# Substitutions in a minibinder for a DUF3617 family protein

The target was a DUF3617 family protein from Hyphomicrobiales.

Target sequence: MALLGIGGSFGSSVVLAQSSGAACSQVGTDDTLRPLPADLVPAARRLFDLDASLSANYVRAATSLRCDQGRALMCYVGANLNCGKADASRSMAAADEYCRDNPEAVGIPMSVTGHATVYDWSCDGGSAKAGEQIVATDRRGFIADNWKRLD

Starting binder sequence: MKEDDKVLFFDKETQELHEFENKEEFVEFLKKNPDIKLDKVEFIVIRPDGSLYPYTHLKRKKDGEIEIIN

The two are predicted to dock like this:
């Protein structure tokens, strides 16, 4: 009665308790990243311990939401955090170029490798080598440590 | 950062939020506003497909040019 009556009579049959993540319980799994809804800004501030000086509009724009197995997950794209899928390619032209231009280098800066790669890149005799995997991915291919469950 | 990337820029001191349609617009804004403290800002890069890209540094060089390290 309450569920059926609310849907028709009260105009409040919309699952307001799920307004922030309502789609995830119905969607299931969707790798498409969505901007953060306004009502989830307090949760994002808590989950990521965000600087209080960041405005709500900035938090919404810098935080991505996705659904995984009916659950909402968030990722704040601040410095050095990639909210996209990880890059498991063992070839990287920019890293090869860096090593060629810096023949005595061992390490390759993140400004060259980017923040999506899962490997510890280094120079080997003027060319780049993908070393050990240092970034864990979840089952969807996202960087696991960058994503936090809402609940 | 590529020339066609958009930028969302937030000044924590003034609480001002700025959007730039491309790299040139962003760099020109920074050059025209030398009093903005680059250690008190946040910015993110938005690719043409709408995806967000992390950033590393903004630096003002002595010649007035802006260095963006990504």
């Amino acid at each position: 009665m309450a569920l059926l009556g609310i849907g028709g009579s009260f105009g409040s049959s919309v699952v307001l308790a799920q307004s922030s993540g309502a789609a995830c319980s119905q969607v299931g799994t969707d790798d498409t990243l969505r901007p953060l809804p306004a009502d989830l800004v307090p949760a994002a501030r808590r989950l990521f311990d965000l600087d209080a000086s960041l405005s709500a509009n900035y938090v919404r724009a810098a935080t991505s939401l996705r659904c995984d197995q009916g659950r909402a997950l968030m990722c704040y794209v601040g410095a050095n955090l990639n909210c996209g899928k990880a890059d498991a390619s063992r070839s990287m032209a920019a890293a090869d170029e860096y090593c060629r231009d810096n023949p005595e280098a061992v390490g390759i800066p993140m400004s060259v490798t980017g923040h999506a790669t899962v490997y510890d890149w280094s120079c080997d005799g003027g060319s780049a080598k993908a070393g050990e995997q240092i970034v864990a991915t979840d089952r969807r291919g996202f960087i696991a440590d960058n994503w936090k469950r809402l609940d | 950062m590529k020339e066609d990337d958009k930028v969302l820029f937030f000044d924590k001191e003034t609480q001002e939020l700025h959007e730039f349609e491309n790299k040139e617009e962003f760099v020109e804004f920074l050059k025209k506003n030398p009093d903005i403290k680059l250690d008190k800002v946040e910015f993110i890069v938005i690719r043409p497909d709408g995806s967000l890209y992390p950033y590393t540094h903004l630096k003002r060089k002595k010649d007035g040019e802006i260095e963006i390290i990504n």

Nothing was measured in a lab, so every structure and outcome here is a computer prediction.

1. Introduced into the binder, F10H and I44G lowered the predicted affinity. The binder's F10 had rested against the target's L54, S55 and Y58, while I44, on another strand, had met the target's A62 and V77. The mutant had no reliable docked position. Histidine is more polar than phenylalanine and glycine has no side chain, so either substitution could have cost hydrophobic contact.

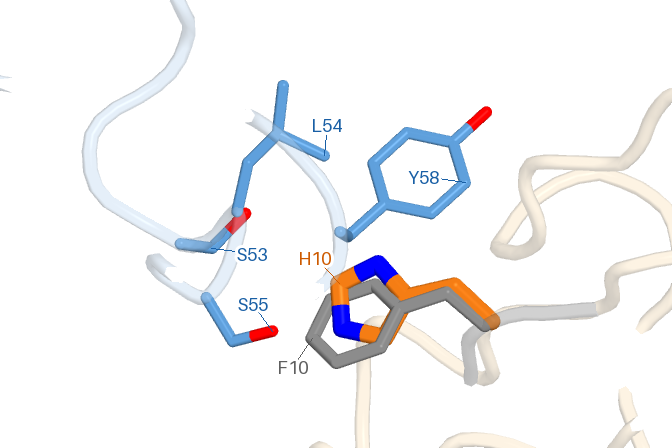
F10H overlaid on the earlier pose near target S53, L54, S55 and Y58, with the old side chain in gray, the new one in orange and target residues in blue. The close-ups each come from a single predicted structure, whose polar contacts are dashed; only those that persist from model to model count as bonds in the text.

2. Next to the working design, still the starting sequence, the L17I and N70F mutant was predicted to bind worse. The binder's strand residue L17 had only grazed the target's N57 and Y58, and the terminal N70 had brushed the target's M110 and S111. The mutant could not be placed with confidence, a result these faint contacts did little to explain.

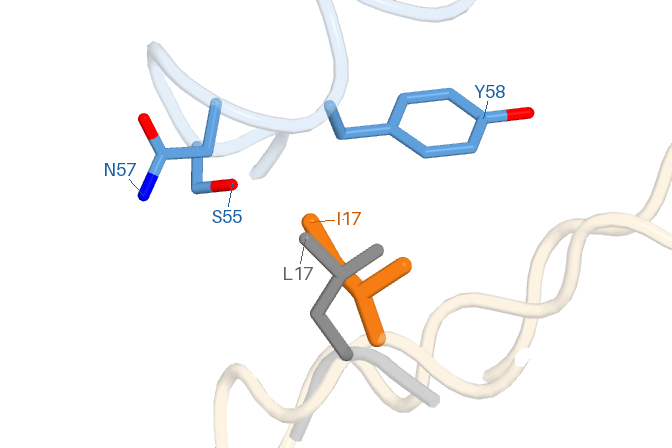
L17I beside target S55, N57 and Y58.

3. For Y55D, computed affinity was lower than for the working design. Y55 sat in a binder loop at the fringe of the target's A79, N80 and H115, and with aspartate there no dependable pose emerged. Since the ring made so little contact, it may have mattered more for shaping the binder's own loop.

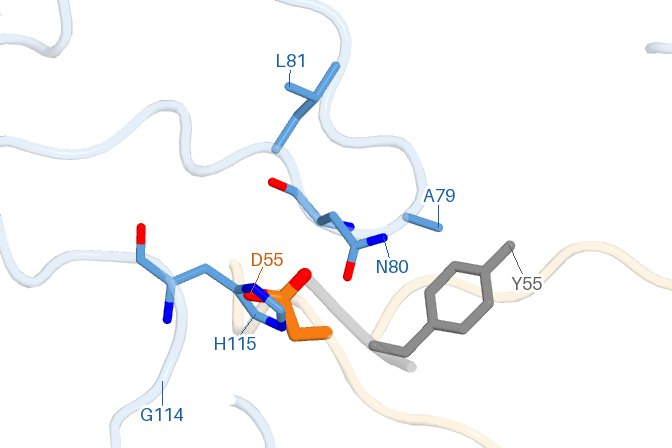
Y55D superimposed on the earlier pose near target A79, N80 and H115.

4. Relative to the working design, E42D with Y55W made a poorer binder in the prediction. E42, on a binder strand, had lain against the target's L54 and Y58, and aspartate shortened its reach by one carbon. Tryptophan kept position 55 aromatic but enlarged it. The docking became uncertain, and either change could have been responsible.

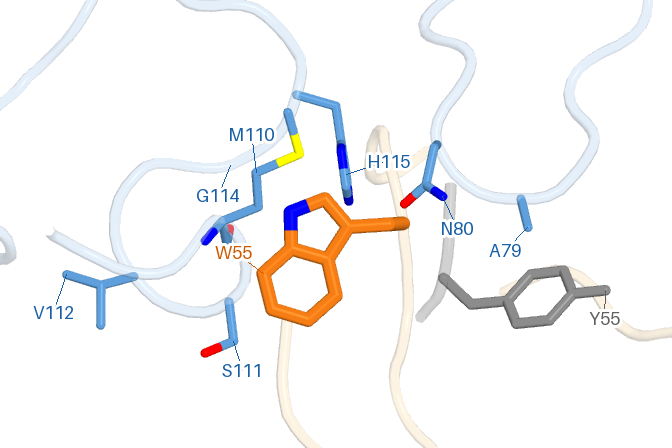
Y55W set on the earlier pose near target A79, N80 and H115.

5. The binder carrying K12F and L52W was predicted to underperform the working design. In one binder loop, K12 had formed a salt bridge with the target's D51 and touched its S53 and L54. In another, L52 had nestled against the target's A62 and V77. With large rings at both sites, no convincing complex was found, and the two effects could not be separated.

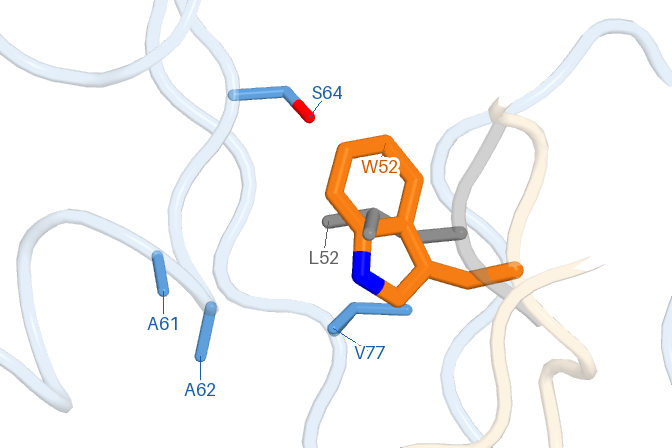
L52W overlaid on the earlier pose near target A61, A62, S64 and V77.

6. Modelling L52V gave impaired binding. Valine kept the position hydrophobic, yet the binder no longer settled into a clear pose. Being shorter than leucine and branched nearer the backbone, it probably could not fit against the target's A62 and V77 in the same way.

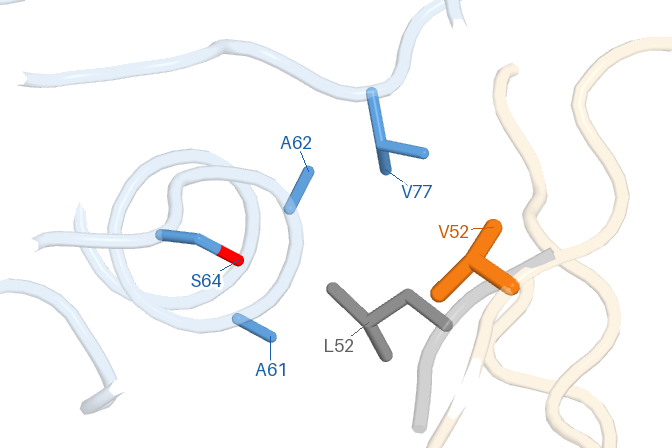
L52V superimposed on the earlier pose near target A62 and V77.

7. Together, I44E and P54Y compromised the predicted affinity. Glutamate put a charge where the binder's I44 had met the nonpolar A62 and V77 of the target. Tyrosine replaced a compact, rigid loop proline that had leaned on the target's L81 and H115. The mutant lacked a trustworthy pose, plausibly through an unpaired charge, a looser loop or both.

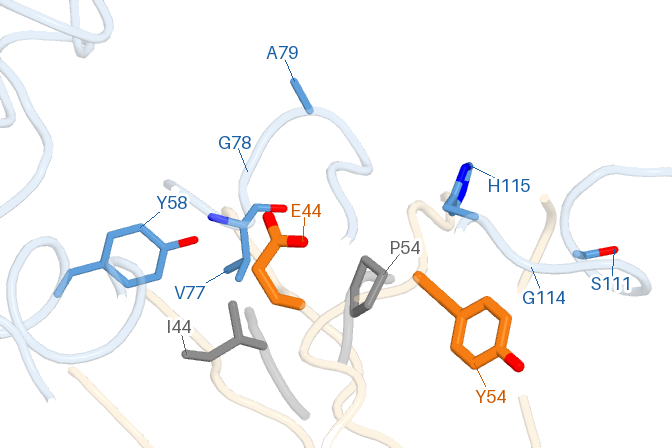
P54Y and I44E with target Y58, V77, A79 and H115.

8. Compared with the working design, the F10R and L52I mutant was expected to bind worse. Arginine replaced the ring that had covered the target's L54, S55 and Y58, and isoleucine moved the branch point of the side chain facing the target's A62 and V77. No firm pose resulted. Both hydrophobic contacts may have suffered, though neither substitution was tested alone.

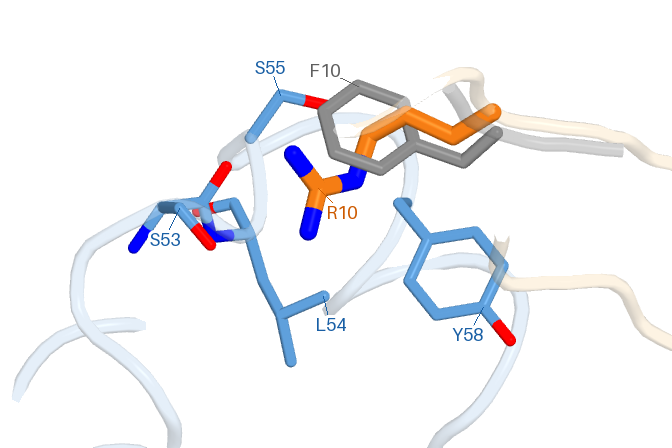
F10R placed on the earlier pose near target L54, S55 and Y58.

9. With K12F and Q15K, predicted affinity was far higher, and this mutant became the working design. F12 gave up the salt bridge and lay against the target's D51 and L54. On the neighboring binder strand, K15 touched the target's S53, where Q15 had hydrogen-bonded to the backbone. Farther away, the binder's E42 gained a hydrogen bond to the target's Y76, and its Y53 met the target's H115. A ring against the target's L54 may have helped seat the whole binder, although K15 could share the credit.

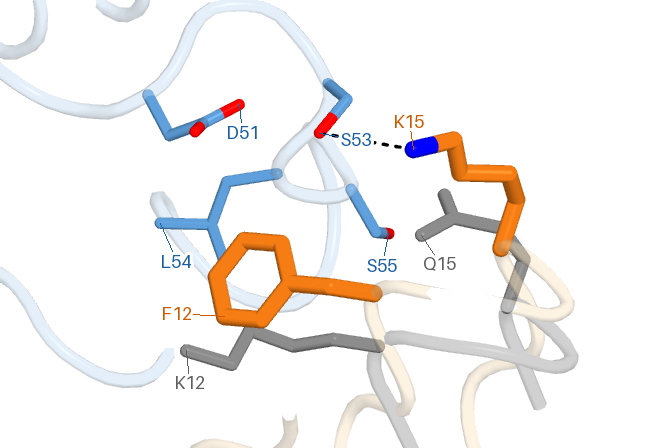
K12F and Q15K beside target D51, S53, L54 and S55.

10. Against this new working design, E42K with F43L made a far poorer binder by prediction. The binder's E42 had been hydrogen-bonding to the target's Y58 and Y76, and the backbone of its F43 also bonded to Y58. The mutant's placement was unreliable. Lysine cannot accept hydrogen bonds from tyrosine hydroxyls as glutamate does, while leucine might have disturbed the strand that presented the backbone.

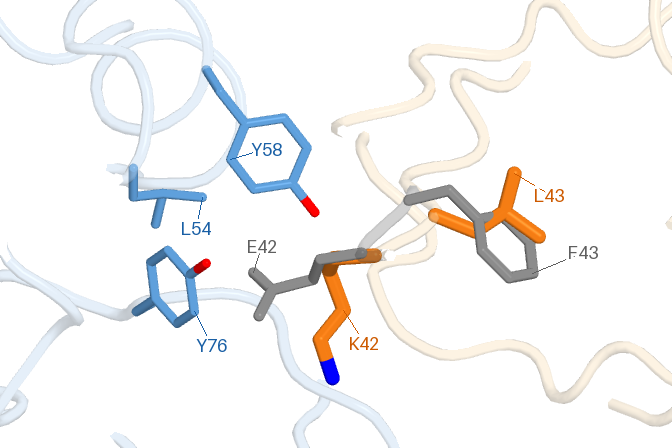
E42K and F43L overlaid on the earlier pose near target L54, Y58 and Y76.

11. The mutant bearing L52R and N70G fell far short of the working design in computed binding. R52 hydrogen-bonded to the backbone of the target's A61 but lost leucine's contacts with A62 and V77. G70 had no lasting contact where N70 had touched the target's S111, and the binder's Y53 came away from the target's H115. The new bond apparently did not make up for these losses.

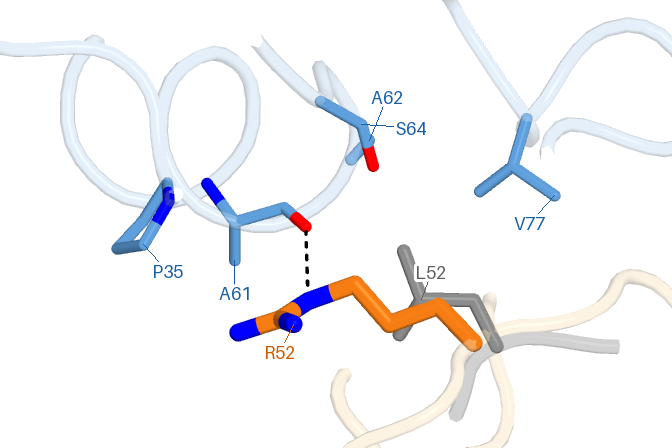
L52R near target A61, A62, S64 and V77.

12. The prediction for L52W alone was severely impaired binding, with no credible pose. Tryptophan was probably too bulky for the spot that leucine filled at the target's A62 and V77. Given the valine result, this site seemed to select for shape as well as hydrophobicity. L52W might also have been enough to explain mutant 5, which shared K12F with the working design.

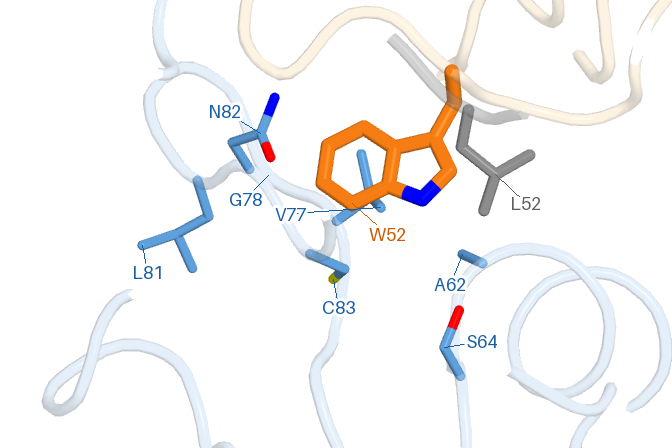
L52W superimposed on the earlier pose near target A62, S64, V77 and L81.

13. Introducing E42D and F43I sharply reduced the modelled affinity and left the docking unresolved. Aspartate kept the negative charge at binder position 42 but may have been too short to reach the target's Y58 and Y76. Isoleucine could also have shifted the backbone at position 43, which had bonded to Y58, so the loss could not be assigned to length alone.

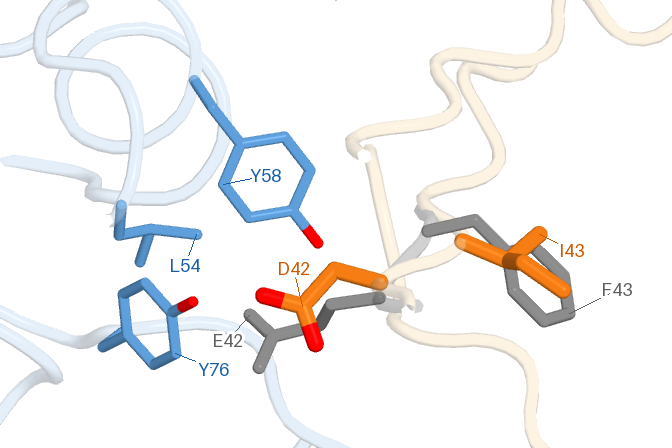
E42D and F43I set on the earlier pose near target L54, Y58 and Y76.

14. Beside the working design, the L17I and E42I mutant was predicted to bind far worse. Both original binder side chains had pressed against the target's Y58, and the mutant found no secure position. Isoleucine at 42 could not replace glutamate's hydrogen bonds to the target tyrosines. However, L17I had also appeared in mutant 2 and may have contributed to both losses.

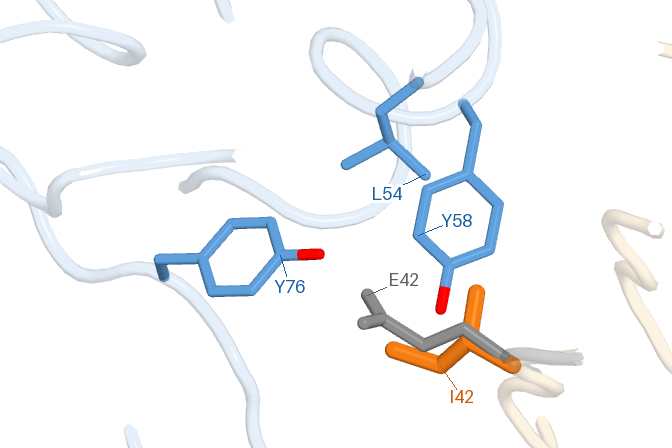
E42I overlaid on the earlier pose near target L54, Y58 and Y76.

15. For I44L, computed affinity was higher, and the substitution joined the working design. By this stage the binder's I44 had been touching Y58, A61 and A62 on a target helix. L44 kept those contacts, reached the target's V77 and added a hydrogen bond from its own backbone to Y58. Branching farther from the backbone likely let the same nonpolar bulk fit more snugly.

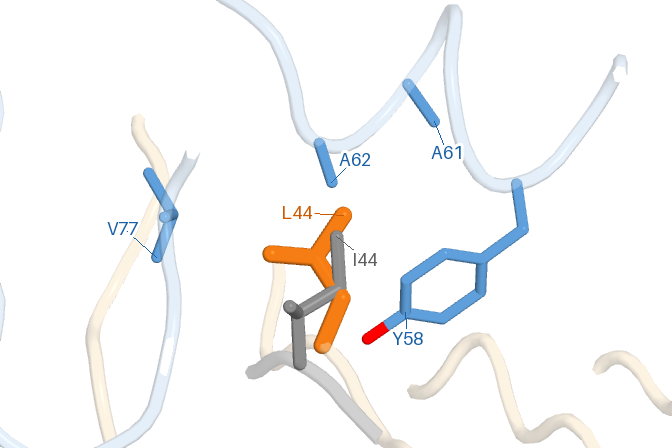
I44L among target Y58, A61, A62 and V77.

16. Relative to the updated working design, Y55D with T56G gave a much poorer predicted binder. The binder's Y55 had skimmed the target's A79 and N80, and T56, on the following strand, had only just reached A79. Such light contacts did not account for the loss of a dependable pose. Y55D had already hurt by itself, and a flexible glycine may have further unsettled the local structure.

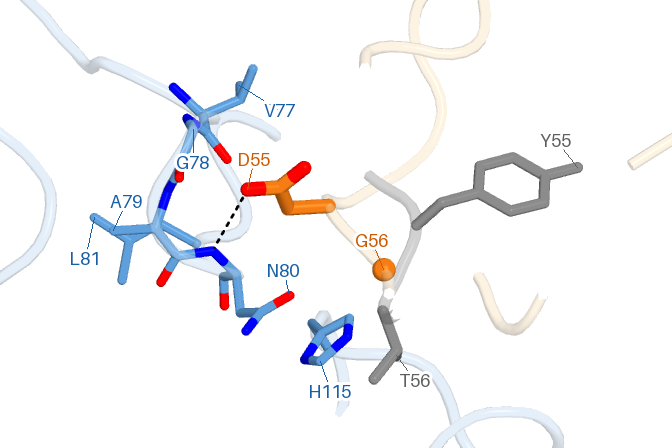
Y55D and T56G near target A79, N80, L81 and H115.

17. Carrying F12R, the binder was predicted to underperform the working design by a wide margin. F12 had lain on the target's D51 and L54, but R12 held no stable contact and the pose shifted. The binder's F10 and K15 moved onto D51, with K15 forming a salt bridge. Meanwhile, F10 left the target's S55, E42 stopped packing against the target's Y58, and F43 lost its backbone bond to that tyrosine. This suggested that the ring held the binder in register better than a flexible, charged side chain could.

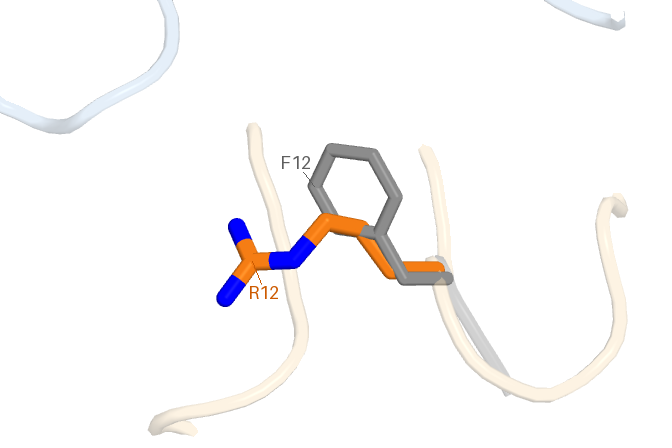
F12R, with the old binder superimposed on the new pose and no target residue close enough to be drawn.

18. Modelling E13Q with N70D gave improved binding, and both were kept. Binder loop position 13 made no steady target contact before or after. N70 had hovered near the target's M110, S111 and H115, whereas D70 settled against S111 and H115 and hydrogen-bonded to the histidine. The binder's P54 also gained contact with the target's N80. A carboxylate is a good partner for histidine, making D70 the likelier contributor, but removing the charge at 13 could have helped too.

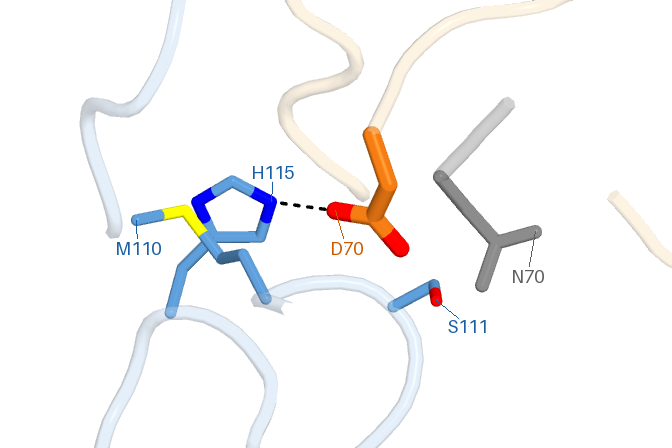
N70D beside target M110, S111 and H115.

Mutant 18 was the best design overall, combining K12F, E13Q, Q15K, I44L and N70D. Its interface was modelled with confidence, and its predicted binding was far better than that of the starting binder.

Final binder sequence: MKEDDKVLFFDFQTKELHEFENKEEFVEFLKKNPDIKLDKVEFLVIRPDGSLYPYTHLKRKKDGEIEIID

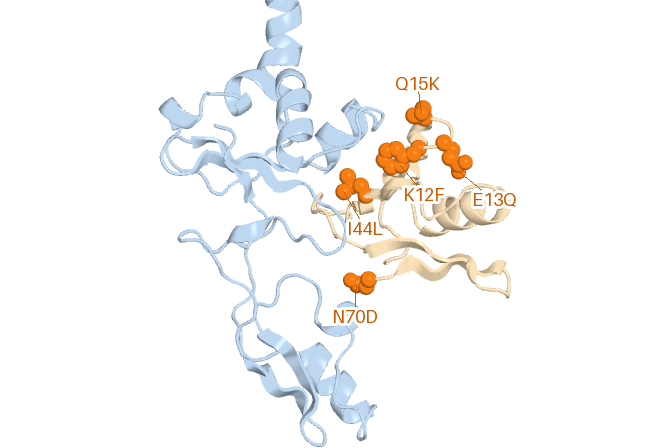
The final complex, with the target in pale blue, the binder in pale orange and side chains that differ from the start as orange spheres.

For this target, the predictions favored a binder whose strands gathered around the target's Y58. The binder's L8, L17, E42 and L44 packed against that tyrosine, and the backbones of F43 and L44 hydrogen-bonded to it. Glutamate appeared to suit position 42, where it also bonded to the target's Y76, although every replacement there came with a second substitution. On one side, the aromatic F10 and F12 covered the target's loop around L54, with K15 against its S53. On the other, leucines at binder positions 44 and 52 fitted the nonpolar patch at the target's A62 and V77.

Beyond that patch, the binder's Y53, P54 and T56 met the target's loops at A79, N80, L81 and H115, and D70 offered H115 a hydrogen-bond acceptor. The clearest things to avoid, by prediction, were arginine at binder position 12, valine or tryptophan at 52, and aspartate at 55, even though Y55 hardly met the target. Paired substitutions also argued, less directly, against polar or charged side chains at 10, 44 and 52, and against changing F43 or P54.